A binder for this site on ribosomal protein S10 from Hamiltosporidium has to deal with mixed chemistry. Strands bearing valines and aromatic rings lie between a lysine-rich helix end and a loop that carries a tryptophan beside an arginine. Nonpolar surface needs covering, while charges and backbone groups need either partners or access to water.

The target sequence: MRVPTDNKIIIKNHLLKKGCLVVEDNIRAIHPELNIPNFHVMQMMRSFVSKGYVSKVFVWRHGYYFLKVEGAAELKKEMAYEEQDVPVPHGGEKQEQIRARGQ

The starting design, a 71-residue minibinder with three helices: HLRRRRLIKRIMRIVRRAHRRVVDAYVKKNPEYKYSYYEELERTLAAHYASFMASSDAELERLAREAERLQ

Predicted complex (target, then binder):
């Protein structure tokens, strides 16, 4: 199941701000700090481990995901691109600062 | 009451030590995140404590056996 865009933004901002994310190994729970289903958090963390953005350490019933320097750089780029998806109210304001991107 | 409270304290000591060891290692690697890492650690441990307080005696006995494997 695809993670909603709002939840992706919340998860990425938490990592960039705190440098880590802790999630209980319980797919049916709600993350107590983020108020996001753990399923979504764990799905994103699995992807970020695969991409090399975070390091995972499992400690009794919890996954710790520590942000790496490479991941911080990439997440900052992703967040900047997402900001460019704001609709342009006038035709001329989409000048050189708007980059083509996928959503 | 006393047996239950002693059991919860024992589980928490073991679990805190295990979690603390991992967090301490990453604080060494990334000292700029020291306070946020420890904040996340304490929030996680508080959730464990609340869960243990809500658990049945039988579940606490099972959790204690599971936690002892961390030592």
């Amino acid at each position: 199941m695809r993670v909603p865009t709002d939840n992706k933004i919340i998860i990425k901002n938490h990592l960039l701000k705190k440098g880590c994310l802790v999630v209980e190994d319980n797919i049916r729970a709600i993350h107590p700090e983020l108020n996001i289903p753990n399923f979504h958090v764990m799905q994103m963390m699995r992807s970020f481990v695969s991409k090399g953005y975070v390091s995972k350490v499992f400690v009794w019933r919890h996954g710790y995901y520590f942000l790496k320097v490479e991941g911080a750089a990439e997440l900052k780029k992703e967040m900047a691109y997402e900001e460019q998806d704001v609709p342009v109210p006038h035709g001329g304001e989409k000048q050189e600062q708007i980059r083509a991107r996928g959503q | 009451h006393l047996r239950r409270r002693r059991l919860i304290k024992r589980i928490m000591r073991i679990v805190r030590r295990a979690h603390r060891r991992v967090v301490d290692a990453y604080v060494k690697k990334n000292p700029e995140y020291k306070y946020s890492y420890y904040e996340e650690l304490e929030r996680t441990l508080a959730a464990h404590y609340a869960s243990f307080m809500a658990s049945s005696d039988a579940e606490l006995e099972r959790l204690a056996r599971e936690a002892e494997r961390l030592q």

All structures and binding effects described here are computed, not measured. Each candidate is made from the best design so far, called the parent, and compared with it.

The first candidate carries L41I and R62Q. What the pair does, basically, is reduce predicted binding. Binder position 41 only grazes the target's Y64 with either side chain, while Q62 removes a positive charge from near the target's R61. That ought to relieve repulsion, so the contacts do not explain the loss. The starting design remains the parent.

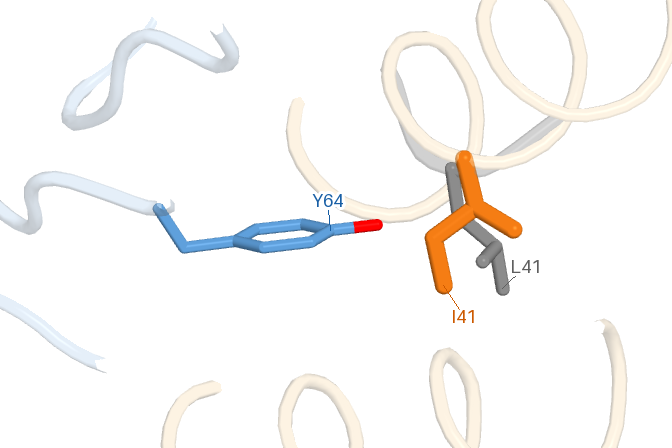
L41I beside the target's Y64, with the old side chain gray, the new one orange and target residues blue. Each close-up shows one of several predicted models, with close polar atoms joined by dashes; the text counts only contacts that most of the models share.

The short version for V15G with Y37I: likely much worse binding. The binder's V15 rests against the target's W60, which glycine can hardly reach, and glycine also tends to destabilize helices. I37 keeps the tyrosine's contact with the target's C20 but gives up G19 and F66. Either mutation could be responsible, and both are dropped.

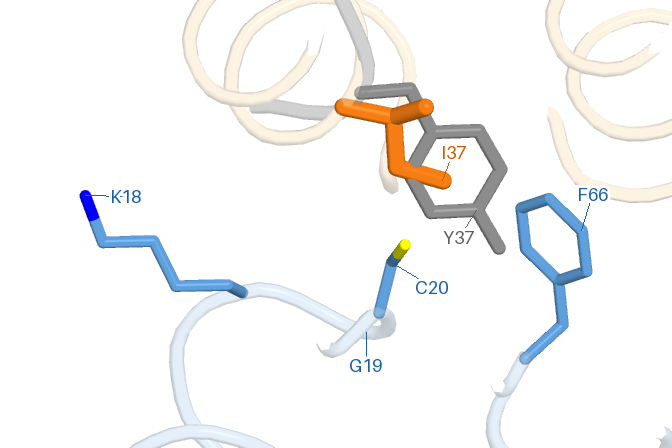
Y37I with the target's K18, G19, C20 and F66.

In this binder, Y26F with R43F leaves predicted binding about the same. F26 keeps the ring against the target's V57 and F66 and also reaches S55. F43 trades a salt bridge with the target's E33 for nonpolar contact with P32 and E33, and takes a positive charge away from K18. These effects may cancel, and the parent stays.

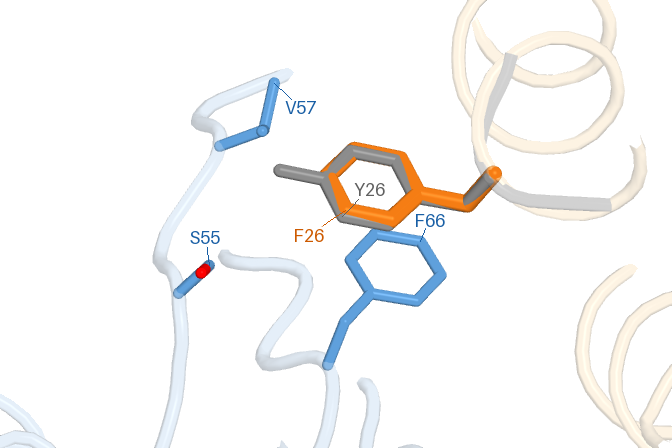
Y26F with the target's S55, V57 and F66.

Combining S36A with Y37H sharply reduces predicted binding. Without its hydroxyl, binder position 36 loses a hydrogen bond to the backbone of the target's K18. H37 makes its own bond to that backbone and still meets G19, C20 and F66, but the replacement apparently does not compensate. Neither mutation is kept.

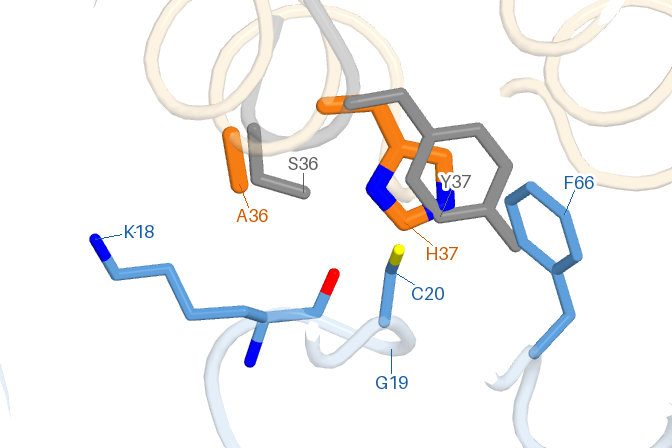
Y37H and S36A with the target's K18, G19, C20 and F66.

For S36E with E66W, the short version is likely much worse binding. In the parent, S36 bonds to the backbone of the target's K18, while E66 hydrogen-bonds to the target's W60 and pairs with R61. The candidate cannot be placed reliably on the target, so there are no new contacts to interpret. It is set aside.

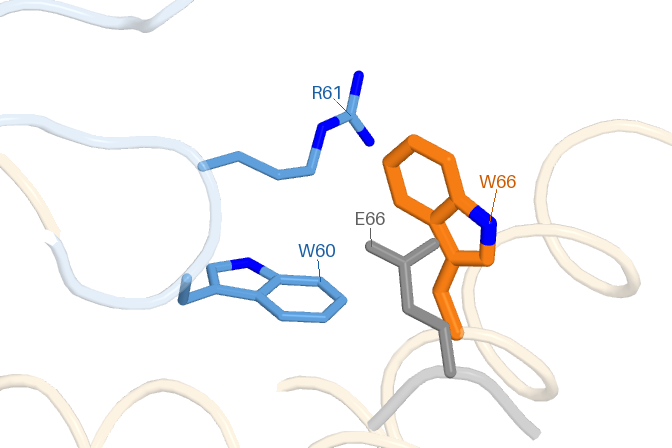
E66W with the target's W60 and R61.

A18W together with V22Y greatly weakens modelled binding. W18, for all its size, only brushes the target's V59, as alanine did. The binder's V22 nestles among the target's V57, V59 and F66, and tyrosine there loses F66. A large ring may fit this patch poorly, and the parent is retained.

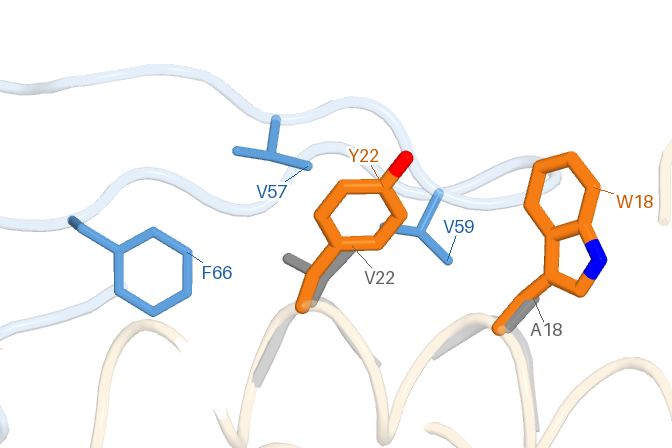
V22Y and A18W with the target's V57, V59 and F66.

What Y26S and Y37A do, basically, is cut predicted binding steeply. S26 retains contact with the target's F66 but loses V57, and A37 leaves G19 and F66 and scarcely reaches C20. Removing both rings probably uncovers too much nonpolar surface, so the candidate is discarded.

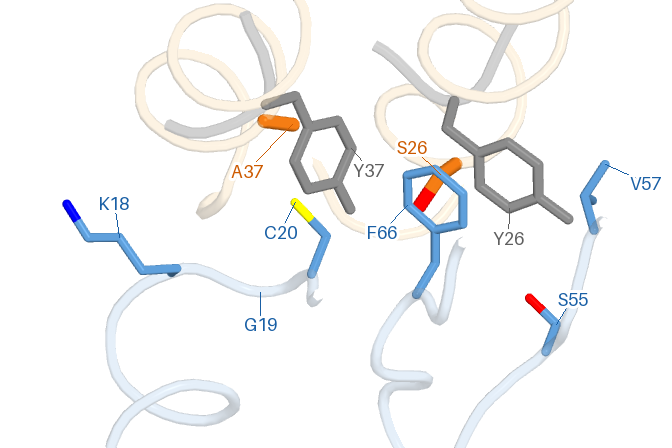
Y37A and Y26S with the target's K18, G19, C20, S55, V57 and F66.

Next come E40D and R43H, and the short version is likely worse binding. The shorter D40 shifts from the target's C20 to its V22 while remaining near the like-charged E33. H43 gives up arginine's salt bridge to that glutamate. An acid left beside E33 with no arginine to offset it is a plausible cost, and the parent stands.

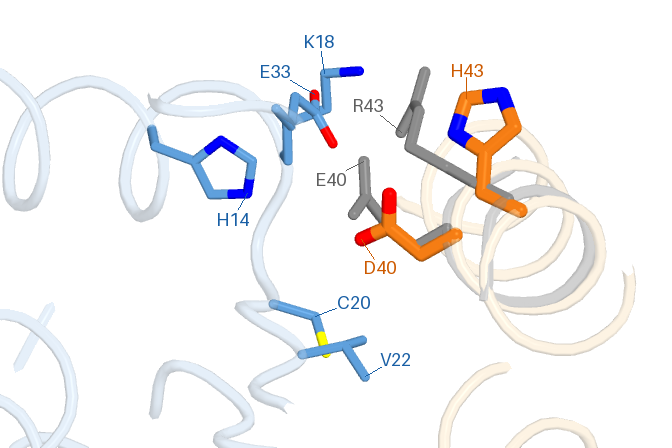
E40D and R43H with the target's H14, K18, C20, V22 and E33.

In this binder, A18L with Y26F reduces predicted binding. L18 makes only glancing contact with the target's V59 and W60, and F26 again lies against S55, V57 and F66. Since Y26F also appeared in a neutral pair, either leucine is unfavorable or R43F was masking a cost. Neither mutation carries forward.

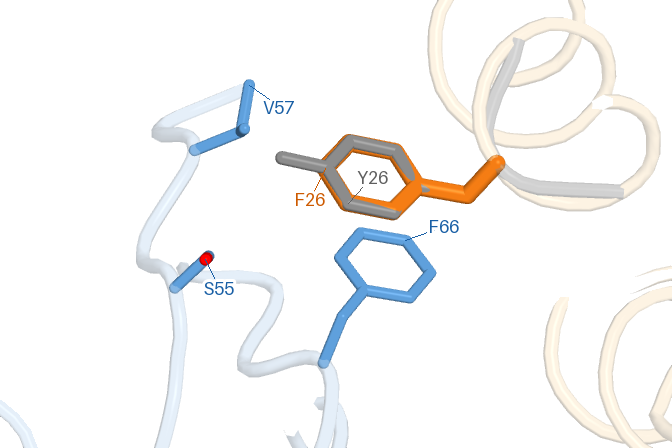
Y26F with the target's S55, V57 and F66.

What Y37V and H48D do, basically, is boost predicted binding. V37 touches only the target's C20, and D48 keeps histidine's hydrogen bond to the target's H62 while shedding its other contacts. Meanwhile, the binder's Y26 leaves the target's V57 and bonds to the backbone of G19 and L67, and the binder's Y33 bonds to the backbone of L16.

The smaller valine may let these tyrosines settle, and an acid may suit the surroundings of the target's R61. The similar Y37I lost heavily when paired with V15G, a reminder that a pair's outcome cannot be assigned to one member. This candidate becomes the parent.

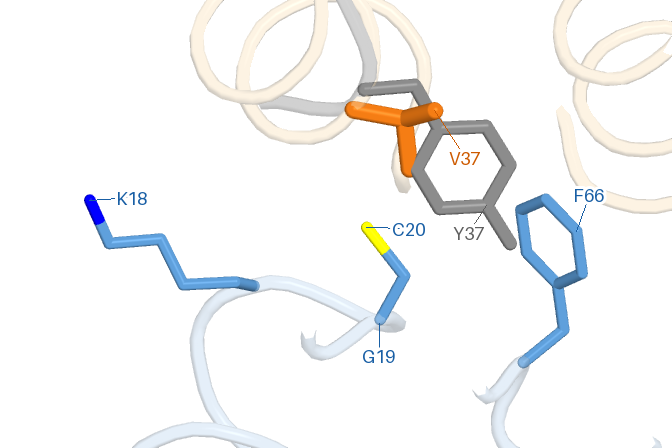
Y37V with the target's K18, G19, C20 and F66.

The short version for S36D with L63E: likely worse binding. D36 forms a salt bridge with the target's K18, and E63 forms one with R61. However, serine's backbone hydrogen bond disappears, as do the binder's E40 bridge to the target's K18 and its E66 bond to W60. The new charge pairs seem to displace existing interactions, and they are not kept.

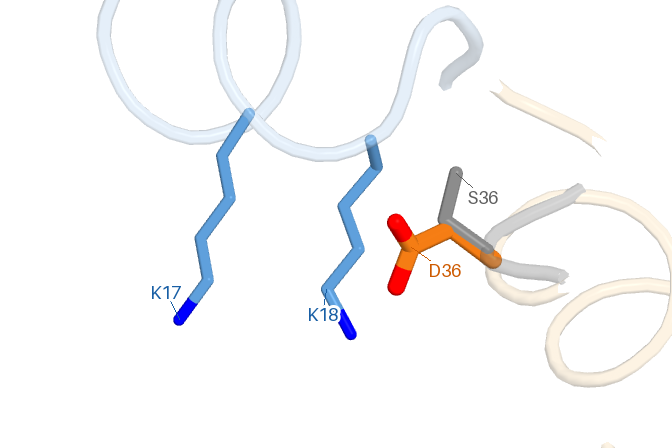
S36D with the target's K17 and K18.

V22A with Y33N lowers expected binding by a wide margin. A22 loses the target's F66 and hardly meets V57 and V59. The parent's Y33 lies along the target's K17, K18 and G19 and bonds to the backbone of L16, whereas asparagine holds no lasting contact. Weakening both patches at once probably accounts for the drop, and the parent stays.

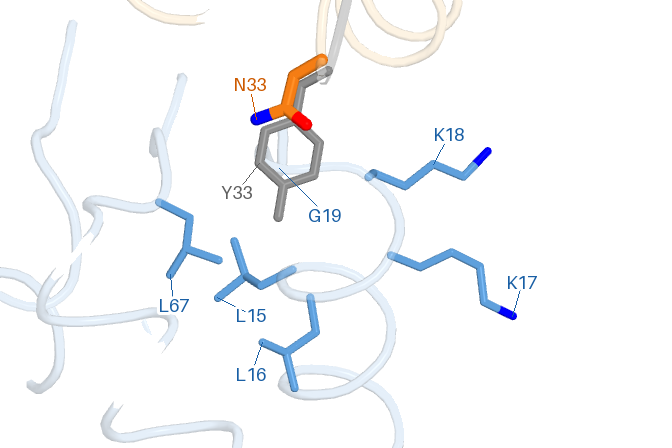
Y33N with the target's L15, L16, K17, K18, G19 and L67.

The effect of Y33L with E40Q, basically, is to reduce predicted binding. L33 has no hydroxyl for the backbone of the target's L16 and only skims K18 and G19. Q40 gains hydrogen bonds to the target's H14 and the backbone of C20 but forfeits the salt bridge to K18. The gains appear insufficient, and the pair is dropped.

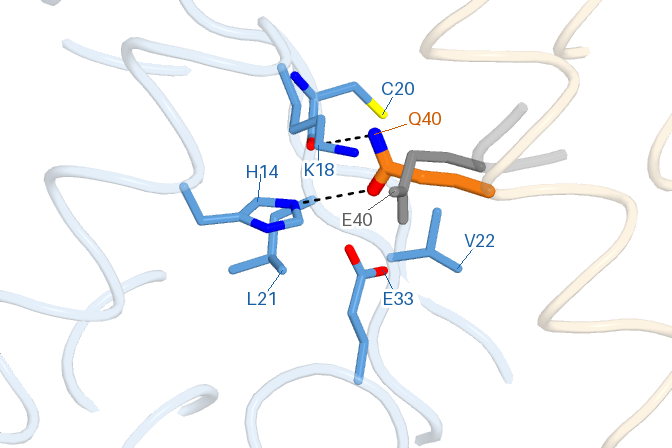
E40Q with the target's H14, K18, C20, L21, V22 and E33.

For I11F with R43Q, the short version is likely worse binding. F11 makes fuller contact with the target's W60 than isoleucine did, but Q43 loses the salt bridge to the target's E33 and offers little contact in return. The loss at 43 may outweigh the added ring, so the parent is unchanged.

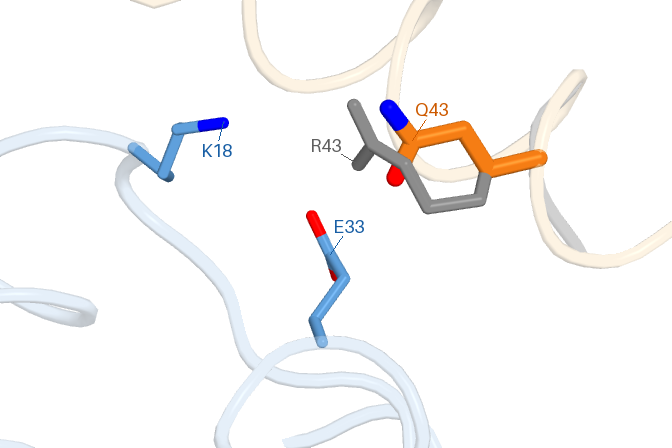
R43Q with the target's K18 and E33.

In this binder, S51W with F52Q boosts predicted binding. S51 had no stable partner, whereas W51 lies against the target's R61, and a broad indole ring is well suited to an arginine side chain. Q52 largely releases phenylalanine's contact with the target's W60.

The neighbors adjust too. The binder's D48 trades its hydrogen bond to the target's H62 for one to W60 and a salt bridge with R61. The binder's H19 gains a bond to the backbone of the target's V59, although its E66 loses one to W60. The gain may come from this whole rearrangement, and the candidate is the new parent.

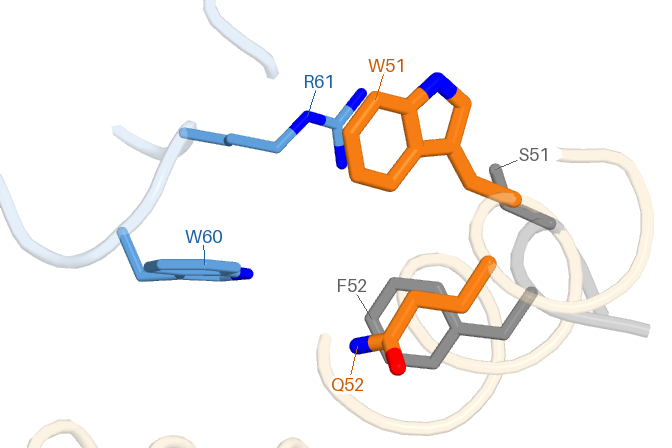
F52Q and S51W with the target's W60 and R61.

What I11V and A67S do, basically, is leave predicted binding about as it was. V11 draws back from the target's W60, while S67 touches it as alanine did. These positions seem to tolerate small changes, but with no gain the parent stays.

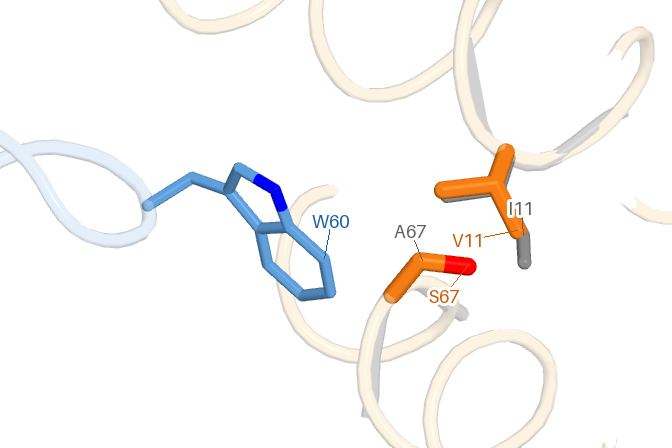
A67S and I11V with the target's W60.

The short version for Y26F with Y33E: likely much worse binding. F26 still meets the target's F66 but lacks the hydroxyl for bonding to the backbone of G19 and L67. E33 in the binder loses the bond to the target's L16 and forms no salt bridge with the nearby lysines. Y26F was tolerated in an earlier pair, but that parent did not yet have these tyrosine bonds to lose. Both mutations are dropped.

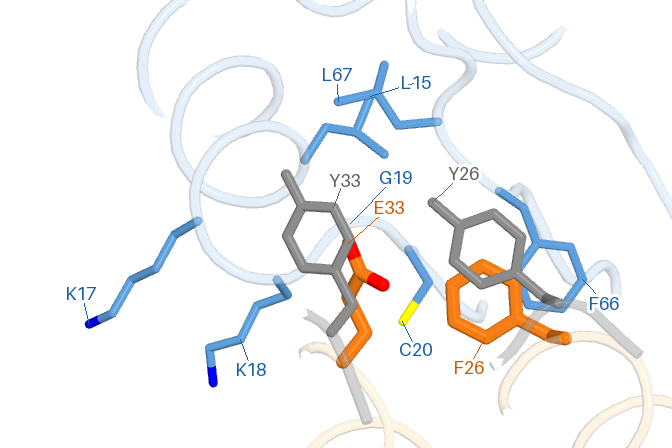
Y33E and Y26F with the target's L15, K17, K18, G19, C20, F66 and L67.

Y26D with S36L reduces predicted binding. D26 stays against the target's F66 but loses the backbone bonds to G19 and L67. L36 touches the target's K18 without serine's hydrogen bond. Simple contact seems a poor substitute for a well-placed hydroxyl, and the parent is retained.

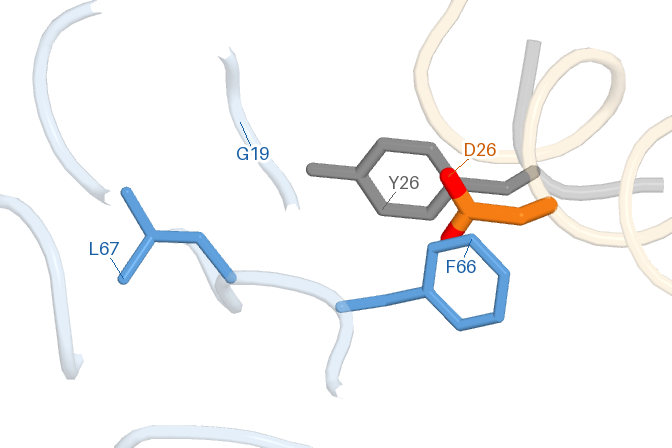
Y26D with the target's G19, F66 and L67.

The best design overall carries Y37V, H48D, S51W and F52Q. It is predicted to bind far better than the starting design, and its interface is modelled with confidence.

Its sequence: HLRRRRLIKRIMRIVRRAHRRVVDAYVKKNPEYKYSVYEELERTLAADYAWQMASSDAELERLAREAERLQ

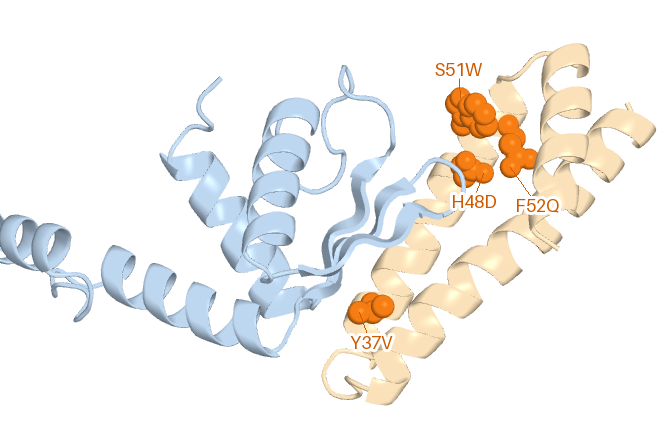
The final complex, with the target pale blue, the binder pale orange and side chains that differ from the start as orange spheres.

The predictions favor a binder that offers hydroxyls to the target's exposed backbone, with tyrosine at 26 for G19 and L67, tyrosine at 33 for L16, and serine at 36 for K18. Along the strands they favor compact valines, at binder position 22 for the target's V57, V59 and F66 and at 37 for C20, with the binder's H19 bonding to the target's V59 and Y64. Around the target's W60, the preferred design places mostly nonpolar side chains, including V15, L63 and L70, while its D48 and W51 engage the target's R61. Its E40 and R43 complement the target's K18 and E33, although phenylalanine at 43 may also serve.

The predictions argue against glycine at binder position 15, added bulk at 18, a much larger or smaller side chain at 22, replacing S36 or Y33, and new salt bridges that cost existing bonds. Because every mutation was tested with a partner, these preferences are inferences from the pairs.